The target is a KTSC domain-containing protein from Enterobacterales, or possibly one domain of it. Its binding site combines exposed strands, which offer backbone hydrogen bonds, with helical stretches bearing aromatic and aliphatic side chains.

Target sequence: MERRLGRKGGVVDSVDSDGLTRYDLVRRDDGVVVLTFDMPARCKALLYKQGDKYSFRPMLPEEIVGTPHLFAQMLERAGYRVSPVSDILS

The starting design is a 66-residue minibinder: QFFFPFRLDPDSPQRYEGQLDGKRKVIVELRPFEKDGRRYILLTITYTDNGRTTTTEELFVEEEAQ

A model of the two together, with the target as the first chain:
Amino acid sequence: MERRLGRKGGVVDSVDSDGLTRYDLVRRDDGVVVLTFDMPARCKALLYKQGDKYSFRPMLPEEIVGTPHLFAQMLERAGYRVSPVSDILS
Amino acid sequence: QFFFPFRLDPDSPQRYEGQLDGKRKVIVELRPFEKDGRRYILLTITYTDNGRTTTTEELFVEEEAQ
Repeated sequence: MERRLGRKGGVVDSVDSDGLTRYDLVRRDDGVVVLTFDMPARCKALLYKQGDKYSFRPMLPEEIVGTPHLFAQMLERAGYRVSPVSDILS
Repeated sequence: QFFFPFRLDPDSPQRYEGQLDGKRKVIVELRPFEKDGRRYILLTITYTDNGRTTTTEELFVEEEAQ
């Protein structure tokens, strides 16, 4: 118990010292708690669902979720536009 | 999911690696160059799945309104 957040102690002590709050993910159709996790006040995270299995992954501040096309969007915001490849072919 | 710096550097080649679906390796490359007085960036996305590689490319040109 006291080491589930790395040391000792009661749940309240761990939450207070680390700024983590415990949450339950509840499926509203039947009220089942499908996952329990700890999370700081400001955090992004990924929730994965495979059938009836759920997992939770906190994100580092520098991590970004997206497809490779996110890079195209970033280029457009930086003042670039799509160009025909023929413009540079010899 | 991709792990990359948010800032683009249009003057230097950039390369990012990540994974899709927890299986496929993805490499994203940004290759800047100039031609006929215009600045371009070639965006290359390479997917590798079980040893098989597929590459897509998309060319971008700097807008002159800046």

Every structure here is computed, and every verdict on binding comes from a prediction rather than a measurement. Each variant is made by editing the incumbent, the best binder so far, and is compared with it.

## Variant 1: positions 20 and 28

If p.Leu20Phe/p.Val28Phe is tested, it is predicted to come out behind the incumbent. Binder Leu20, on the second strand, only grazes target Pro68, while binder Val28, on the third, rests against target Phe71. The variant cannot be placed reliably on the target. Two added rings may crowd this area, but their effects cannot be separated.

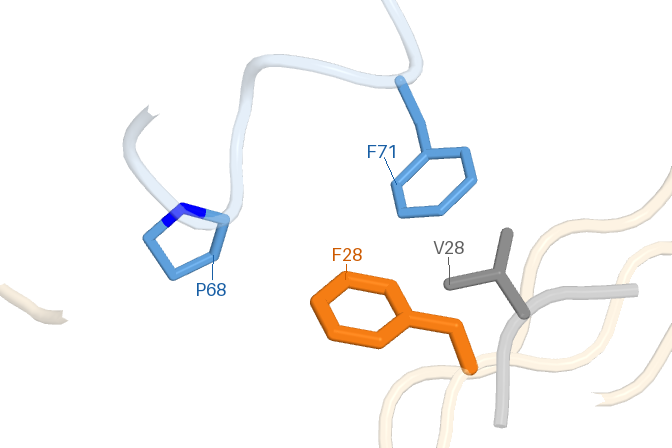
The p.Val28Phe edit beside target Pro68 and Phe71, with the old side chain in gray, the new one in orange and target residues in blue. Here and below, any dashes link polar atoms that lie close in one sampled model; the text counts only contacts that most of the models share.

## Variant 2: positions 33 and 41

Provided p.Phe33Val/p.Ile41Val is present, the binder's hold on the target is expected to tighten. Both smaller side chains keep their partners: target Ile88 for position 33, and target Leu75 and Tyr80 for position 41. Elsewhere, binder Phe3 gains target Val65 and binder Tyr40 gains target Asp87, while binder Leu59 stops packing against target Ser83. Less bulk may let the sheet settle better. Both edits are carried forward.

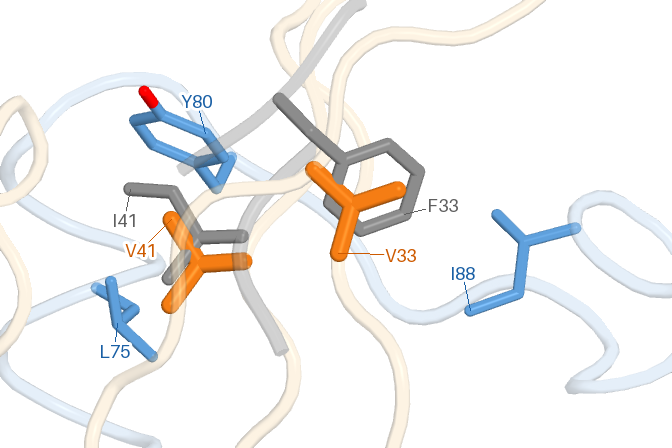
The p.Phe33Val/p.Ile41Val edits with target Leu75, Tyr80 and Ile88.

## Variant 3: position 61

Predicted affinity after p.Val61Asp stands far below that of the incumbent. Binder Val61, on the fifth strand, makes a backbone hydrogen bond with target Arg81 and lies against target Arg81 and Ser83. No dependable binding arrangement emerges for the variant. Aspartate suits strands poorly and is costly to strip of water, which probably outweighs any attraction to the arginine.

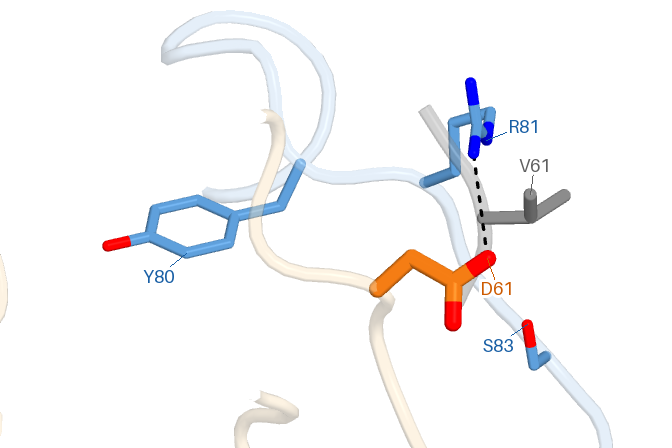
The p.Val61Asp edit near target Tyr80, Arg81 and Ser83.

## Variant 4: position 60

In the presence of p.Phe60Ile, modelled binding appears greatly diminished. Binder Phe60, also on the fifth strand, nestles among target Ala72, Leu75, Tyr80, Arg81 and Val82. With isoleucine, the binder's placement is uncertain. Hydrophobicity alone seems insufficient, perhaps because a shorter, branched side chain cannot fill the ring's space.

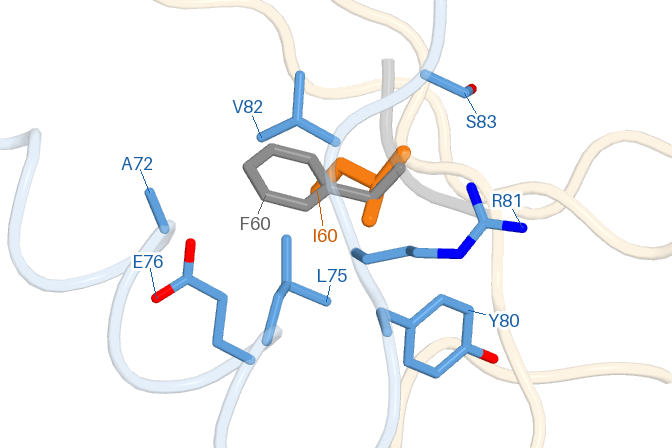
The p.Phe60Ile edit, laid onto the earlier design's pose, among target Ala72, Leu75, Tyr80, Arg81 and Val82.

## Variant 5: position 62

If p.Glu62His is tested, the prediction is that it comes out about level with the incumbent. At this end of the binder's fifth strand, both glutamate and histidine lean on target Tyr80, suggesting that the negative charge matters little. The edit is not kept.

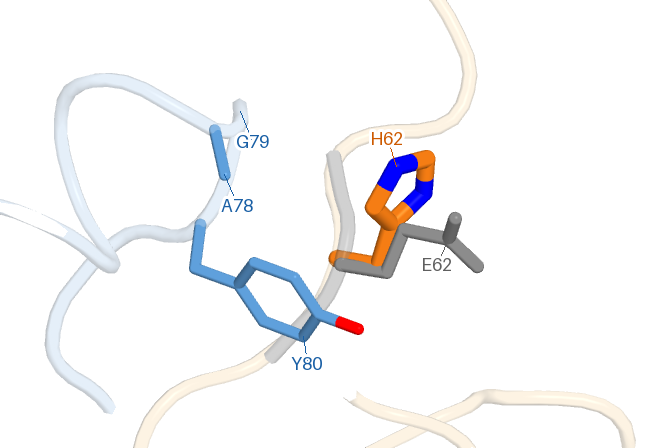
The p.Glu62His edit next to target Ala78, Gly79 and Tyr80.

## Variant 6: position 43

With p.Leu43Arg present, the binder's hold is predicted to tighten. On the binder's fourth strand, leucine touches target Phe71 and Ala72; arginine instead lies against target Pro68 and hydrogen-bonds to its backbone. Binder Phe4, Pro5 and Phe6 gain target Thr67, Glu63 and Gly66, respectively. Binder Tyr16 and Val28 lose target Phe71, and Val28 also leaves target Pro68.

Arginine plausibly suits this spot because its long stem can pack while its tip reaches a backbone carbonyl. The edit joins the incumbent.

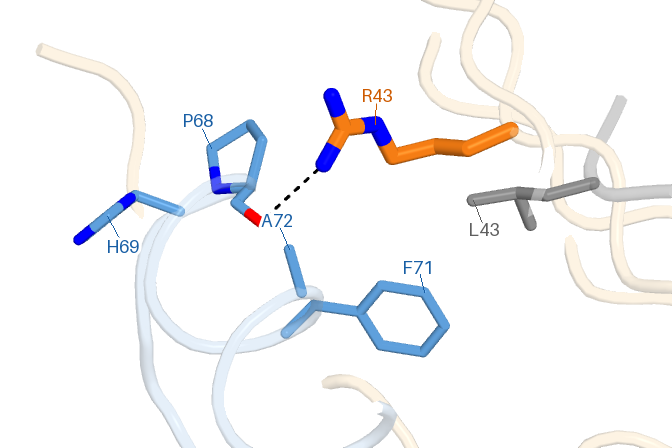
The p.Leu43Arg edit with target Pro68, His69, Phe71 and Ala72.

## Variant 7: positions 18, 23 and 58

Computed affinity after p.Gly18Glu/p.Lys23Asn/p.Glu58Gln stands far above that of the incumbent. On the binder's second strand, Glu18 reaches target Tyr48, where glycine had no lasting contact. Binder loop position 23 has no steady partner before or after, and fifth-strand position 58 stays against target Val82.

Binder Tyr16 gains a hydrogen bond to target Tyr48, and binder Phe2 and Phe4 gain target Pro68 and Phe71, respectively, although binder Pro5, Phe6 and Arg43 give up some packing. Engaging target Tyr48 is a plausible source of the gain, but no edit is tested alone. All three are carried forward.

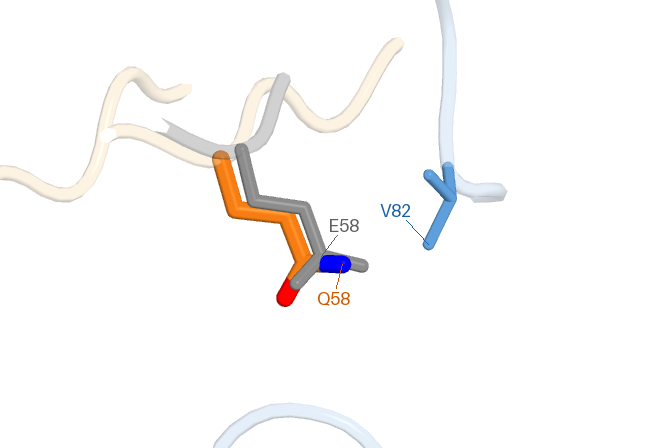
The p.Glu58Gln edit beside target Val82.

## Variant 8: positions 6, 18 and 62

In the presence of p.Phe6Asn/p.Glu18Tyr/p.Glu62Leu, predicted binding appears sharply diminished. Binder Phe6, on the first strand, pairs its backbone with target Ile64 and contacts target Ile64, Gly66, Phe71 and Met74. Binder Glu18 and Glu62 touch target Tyr48 and Tyr80, respectively. The variant yields no trustworthy complex. Trading the ring at position 6 for a small amide is a likely cause, though the other edits may contribute.

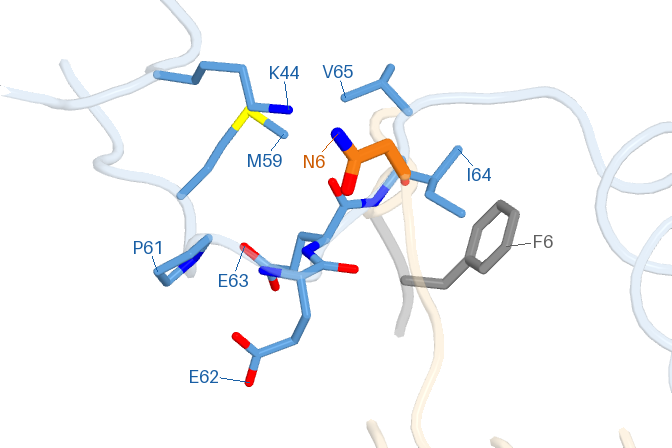
The p.Phe6Asn edit, laid onto the earlier design's pose, near target Glu62, Glu63, Ile64 and Val65.

## Variant 9: positions 7 and 18

If p.Arg7Tyr/p.Glu18Lys is tested, it is expected to fall far behind the incumbent. Binder Arg7, in a loop, lies against target Glu62 and Glu63, and binder Glu18 against target Tyr48. The new contacts are too uncertain to read. Removing a positive charge beside two acids could hurt, as could reversing the charge at position 18.

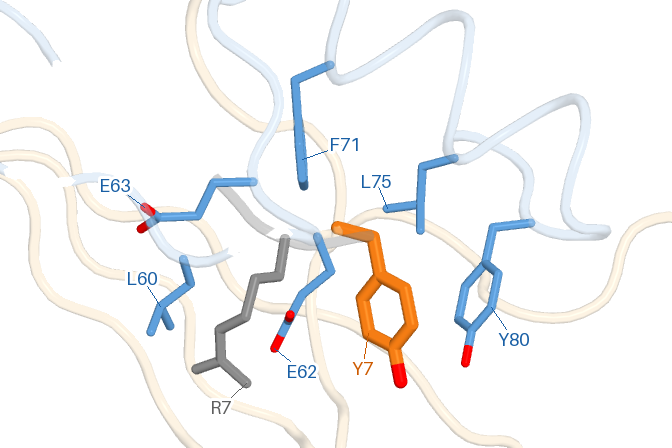
The p.Arg7Tyr edit, laid onto the earlier design's pose, with target residues including Leu60, Glu62 and Glu63.

## Variant 10: positions 3, 43 and 57

Provided p.Phe3His/p.Arg43His/p.Glu57Tyr is present, the modelled hold loosens greatly. In the binder's opening loop, His3 keeps target Gly66 and Thr67 but loses target Val65. Binder His43 touches target Pro68 and Phe71 without arginine's hydrogen bond, and binder Lys35 loses its bond to the backbone of target Asp87.

Binder Tyr57, on the fifth strand, now rests on target Val85, which glutamate only brushed, and binder Glu63 gains a salt bridge to target Arg81. These gains apparently cannot offset the losses.

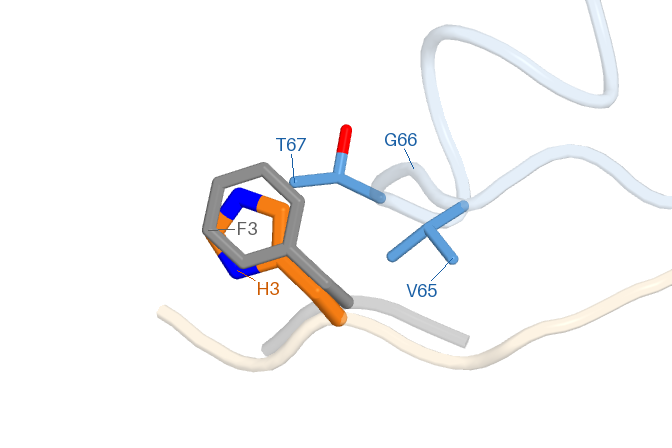
The p.Phe3His edit alongside target Val65, Gly66 and Thr67.

## Variant 11: positions 18 and 30

Predicted affinity after p.Glu18Ile/p.Leu30Phe stands far below the incumbent's. Binder Ile18 no longer holds target Tyr48, and binder Tyr16 loses its hydrogen bond to that residue. Position 30, on the binder's third strand, still meets target Phe71, but binder Phe4 loses that ring as binder Leu8 gains it. Either releasing target Tyr48 or crowding target Phe71 could explain the drop.

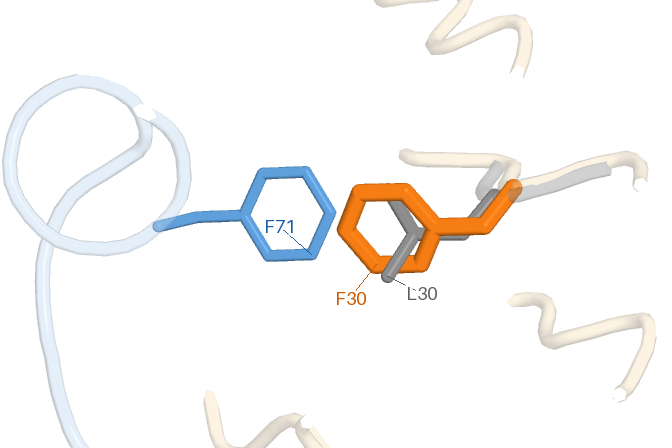
The p.Leu30Phe edit beside target Phe71.

## Variant 12: position 59

In the presence of p.Leu59Gln, computed binding appears much weaker. Binder Leu59, on the fifth strand, sits against target Pro84, Val85 and Ile88. Glutamine keeps the backbone bond to target Ser83, adds another hydrogen bond to it, and touches target Val85, Ile88 and Leu89.

However, binder Val33 loses target Ile88, binder Lys35 loses its bond to target Asp87, and binder Pro10 leaves target Leu75. A polar amide probably unsettles this hydrophobic cluster by more than the new bond repays.

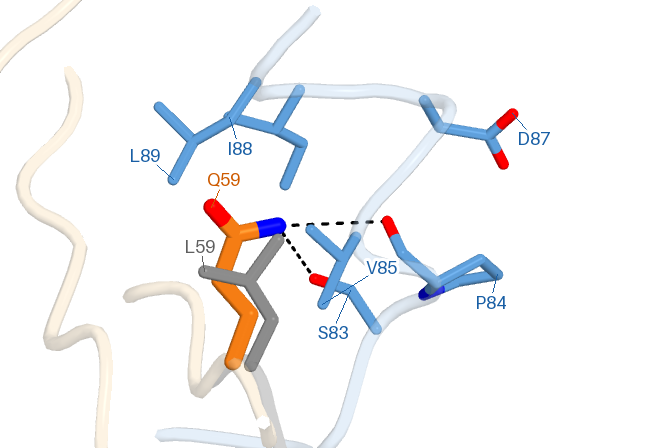
The p.Leu59Gln edit among target Ser83, Pro84, Val85, Ile88 and Leu89.

## Variant 13: position 6

If p.Phe6Asp is tested, it is predicted to finish far behind the incumbent. The binder loses the ring that lies against target Ile64, Gly66, Phe71 and Met74, and no convincing docked structure results. Together with the earlier asparagine variant, this single edit suggests that the patch disfavors small polar side chains.

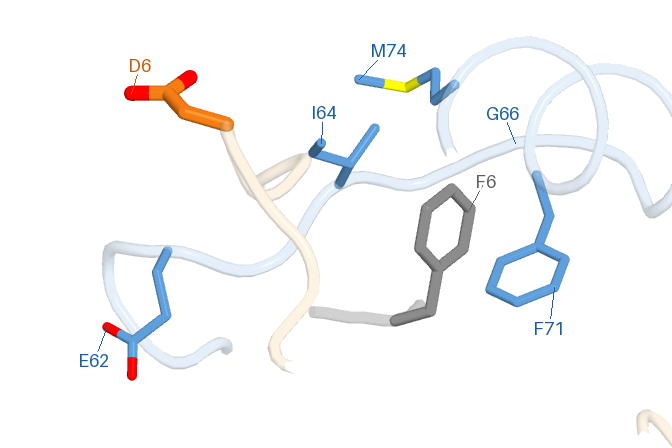
The p.Phe6Asp edit, laid onto the earlier design's pose, with target Ile64, Gly66, Phe71 and Met74.

## Variant 14: positions 5 and 61

With p.Pro5Tyr/p.Val61Asn present, the binder's hold is expected to loosen greatly. On the binder's first strand, Pro5 touches target Leu46 and Arg57, whereas tyrosine meets target Val65. Binder Asn61 keeps the backbone pairing with target Arg81 and hydrogen-bonds to target Ser83. Among other shifts, binder Tyr16 and Glu18 both lose target Tyr48. The bulky tyrosine may displace that side of the sheet, or asparagine, like aspartate, may suit the fifth strand poorly.

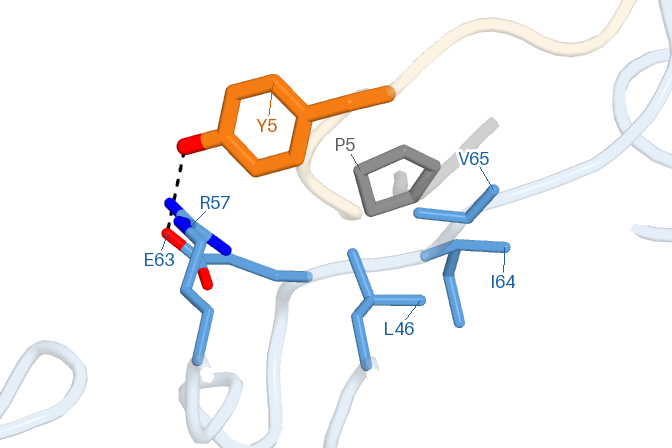
The p.Pro5Tyr edit near target Leu46, Arg57 and Val65.

## Variant 15: positions 3 and 4

Modelled affinity after p.Phe3Leu/p.Phe4Thr stands below that of the incumbent. Binder Leu3 retains target Val65, Gly66 and Thr67. Binder Thr4, on the first strand, keeps the backbone bond to target Gly66 but loses the ring's contacts with target Thr67, Pro68 and Phe71. Binder Glu18 takes over hydrogen bonding to target Tyr48 from binder Tyr16. The lost packing at position 4 seems the likeliest cause, though that edit is not isolated.

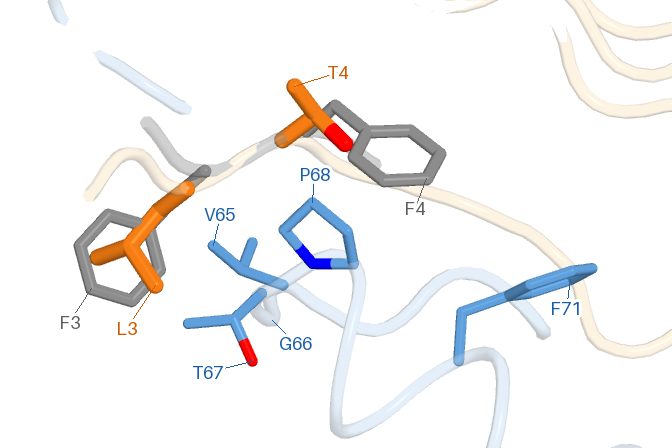
The p.Phe3Leu/p.Phe4Thr edits with target Val65, Gly66, Thr67, Pro68 and Phe71.

## Variant 16: position 21

In the presence of p.Asp21Thr, predicted binding appears essentially unaffected. Either side chain, on the binder's second strand, only skims target Gln50, so the position is probably peripheral. The incumbent stays.

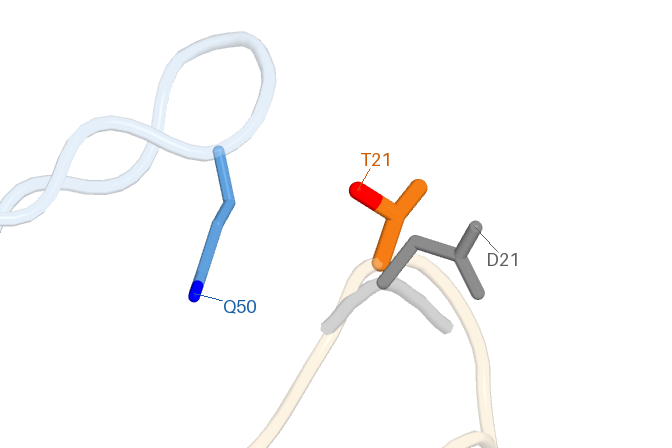
The p.Asp21Thr edit near target Gln50.

## The resulting design

The overall best is variant 7, predicted to bind far better than the start. It carries p.Gly18Glu/p.Lys23Asn/p.Phe33Val/p.Ile41Val/p.Leu43Arg/p.Glu58Gln.

Final sequence: QFFFPFRLDPDSPQRYEEQLDGNRKVIVELRPVEKDGRRYVLRTITYTDNGRTTTTEQLFVEEEAQ

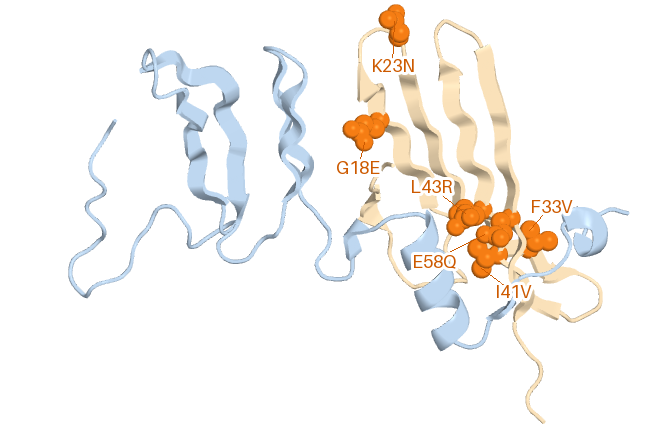
The whole final complex, with the target in pale blue, the binder in pale orange and side chains that differ from the start as orange spheres.

The predictions favor a binder that pairs with two target strands: binder residues 4 and 6 with target Gly66 and Ile64, and binder residues 59, 61 and 63 with target Ser83, Arg81 and Gly79. Along these binder strands they favor phenylalanine at 4, 6 and 60 around target Phe71, leucine at 59 against target Val85 and Ile88, and a strand-forming hydrophobic residue such as valine at 61.

Around that core, they favor arginine at binder position 43, reaching the backbone of target Pro68. On the evidence of combined edits, they also favor compact valines at binder positions 33 and 41, and binder Tyr16 and Glu18 engaging target Tyr48. Binder positions 21 and 62 tolerate the replacements tried singly.

The changes to avoid in the binder, by these predictions, are shrinking the core rings and putting polar side chains at 6, 59 or 61, even where they offer an extra hydrogen bond.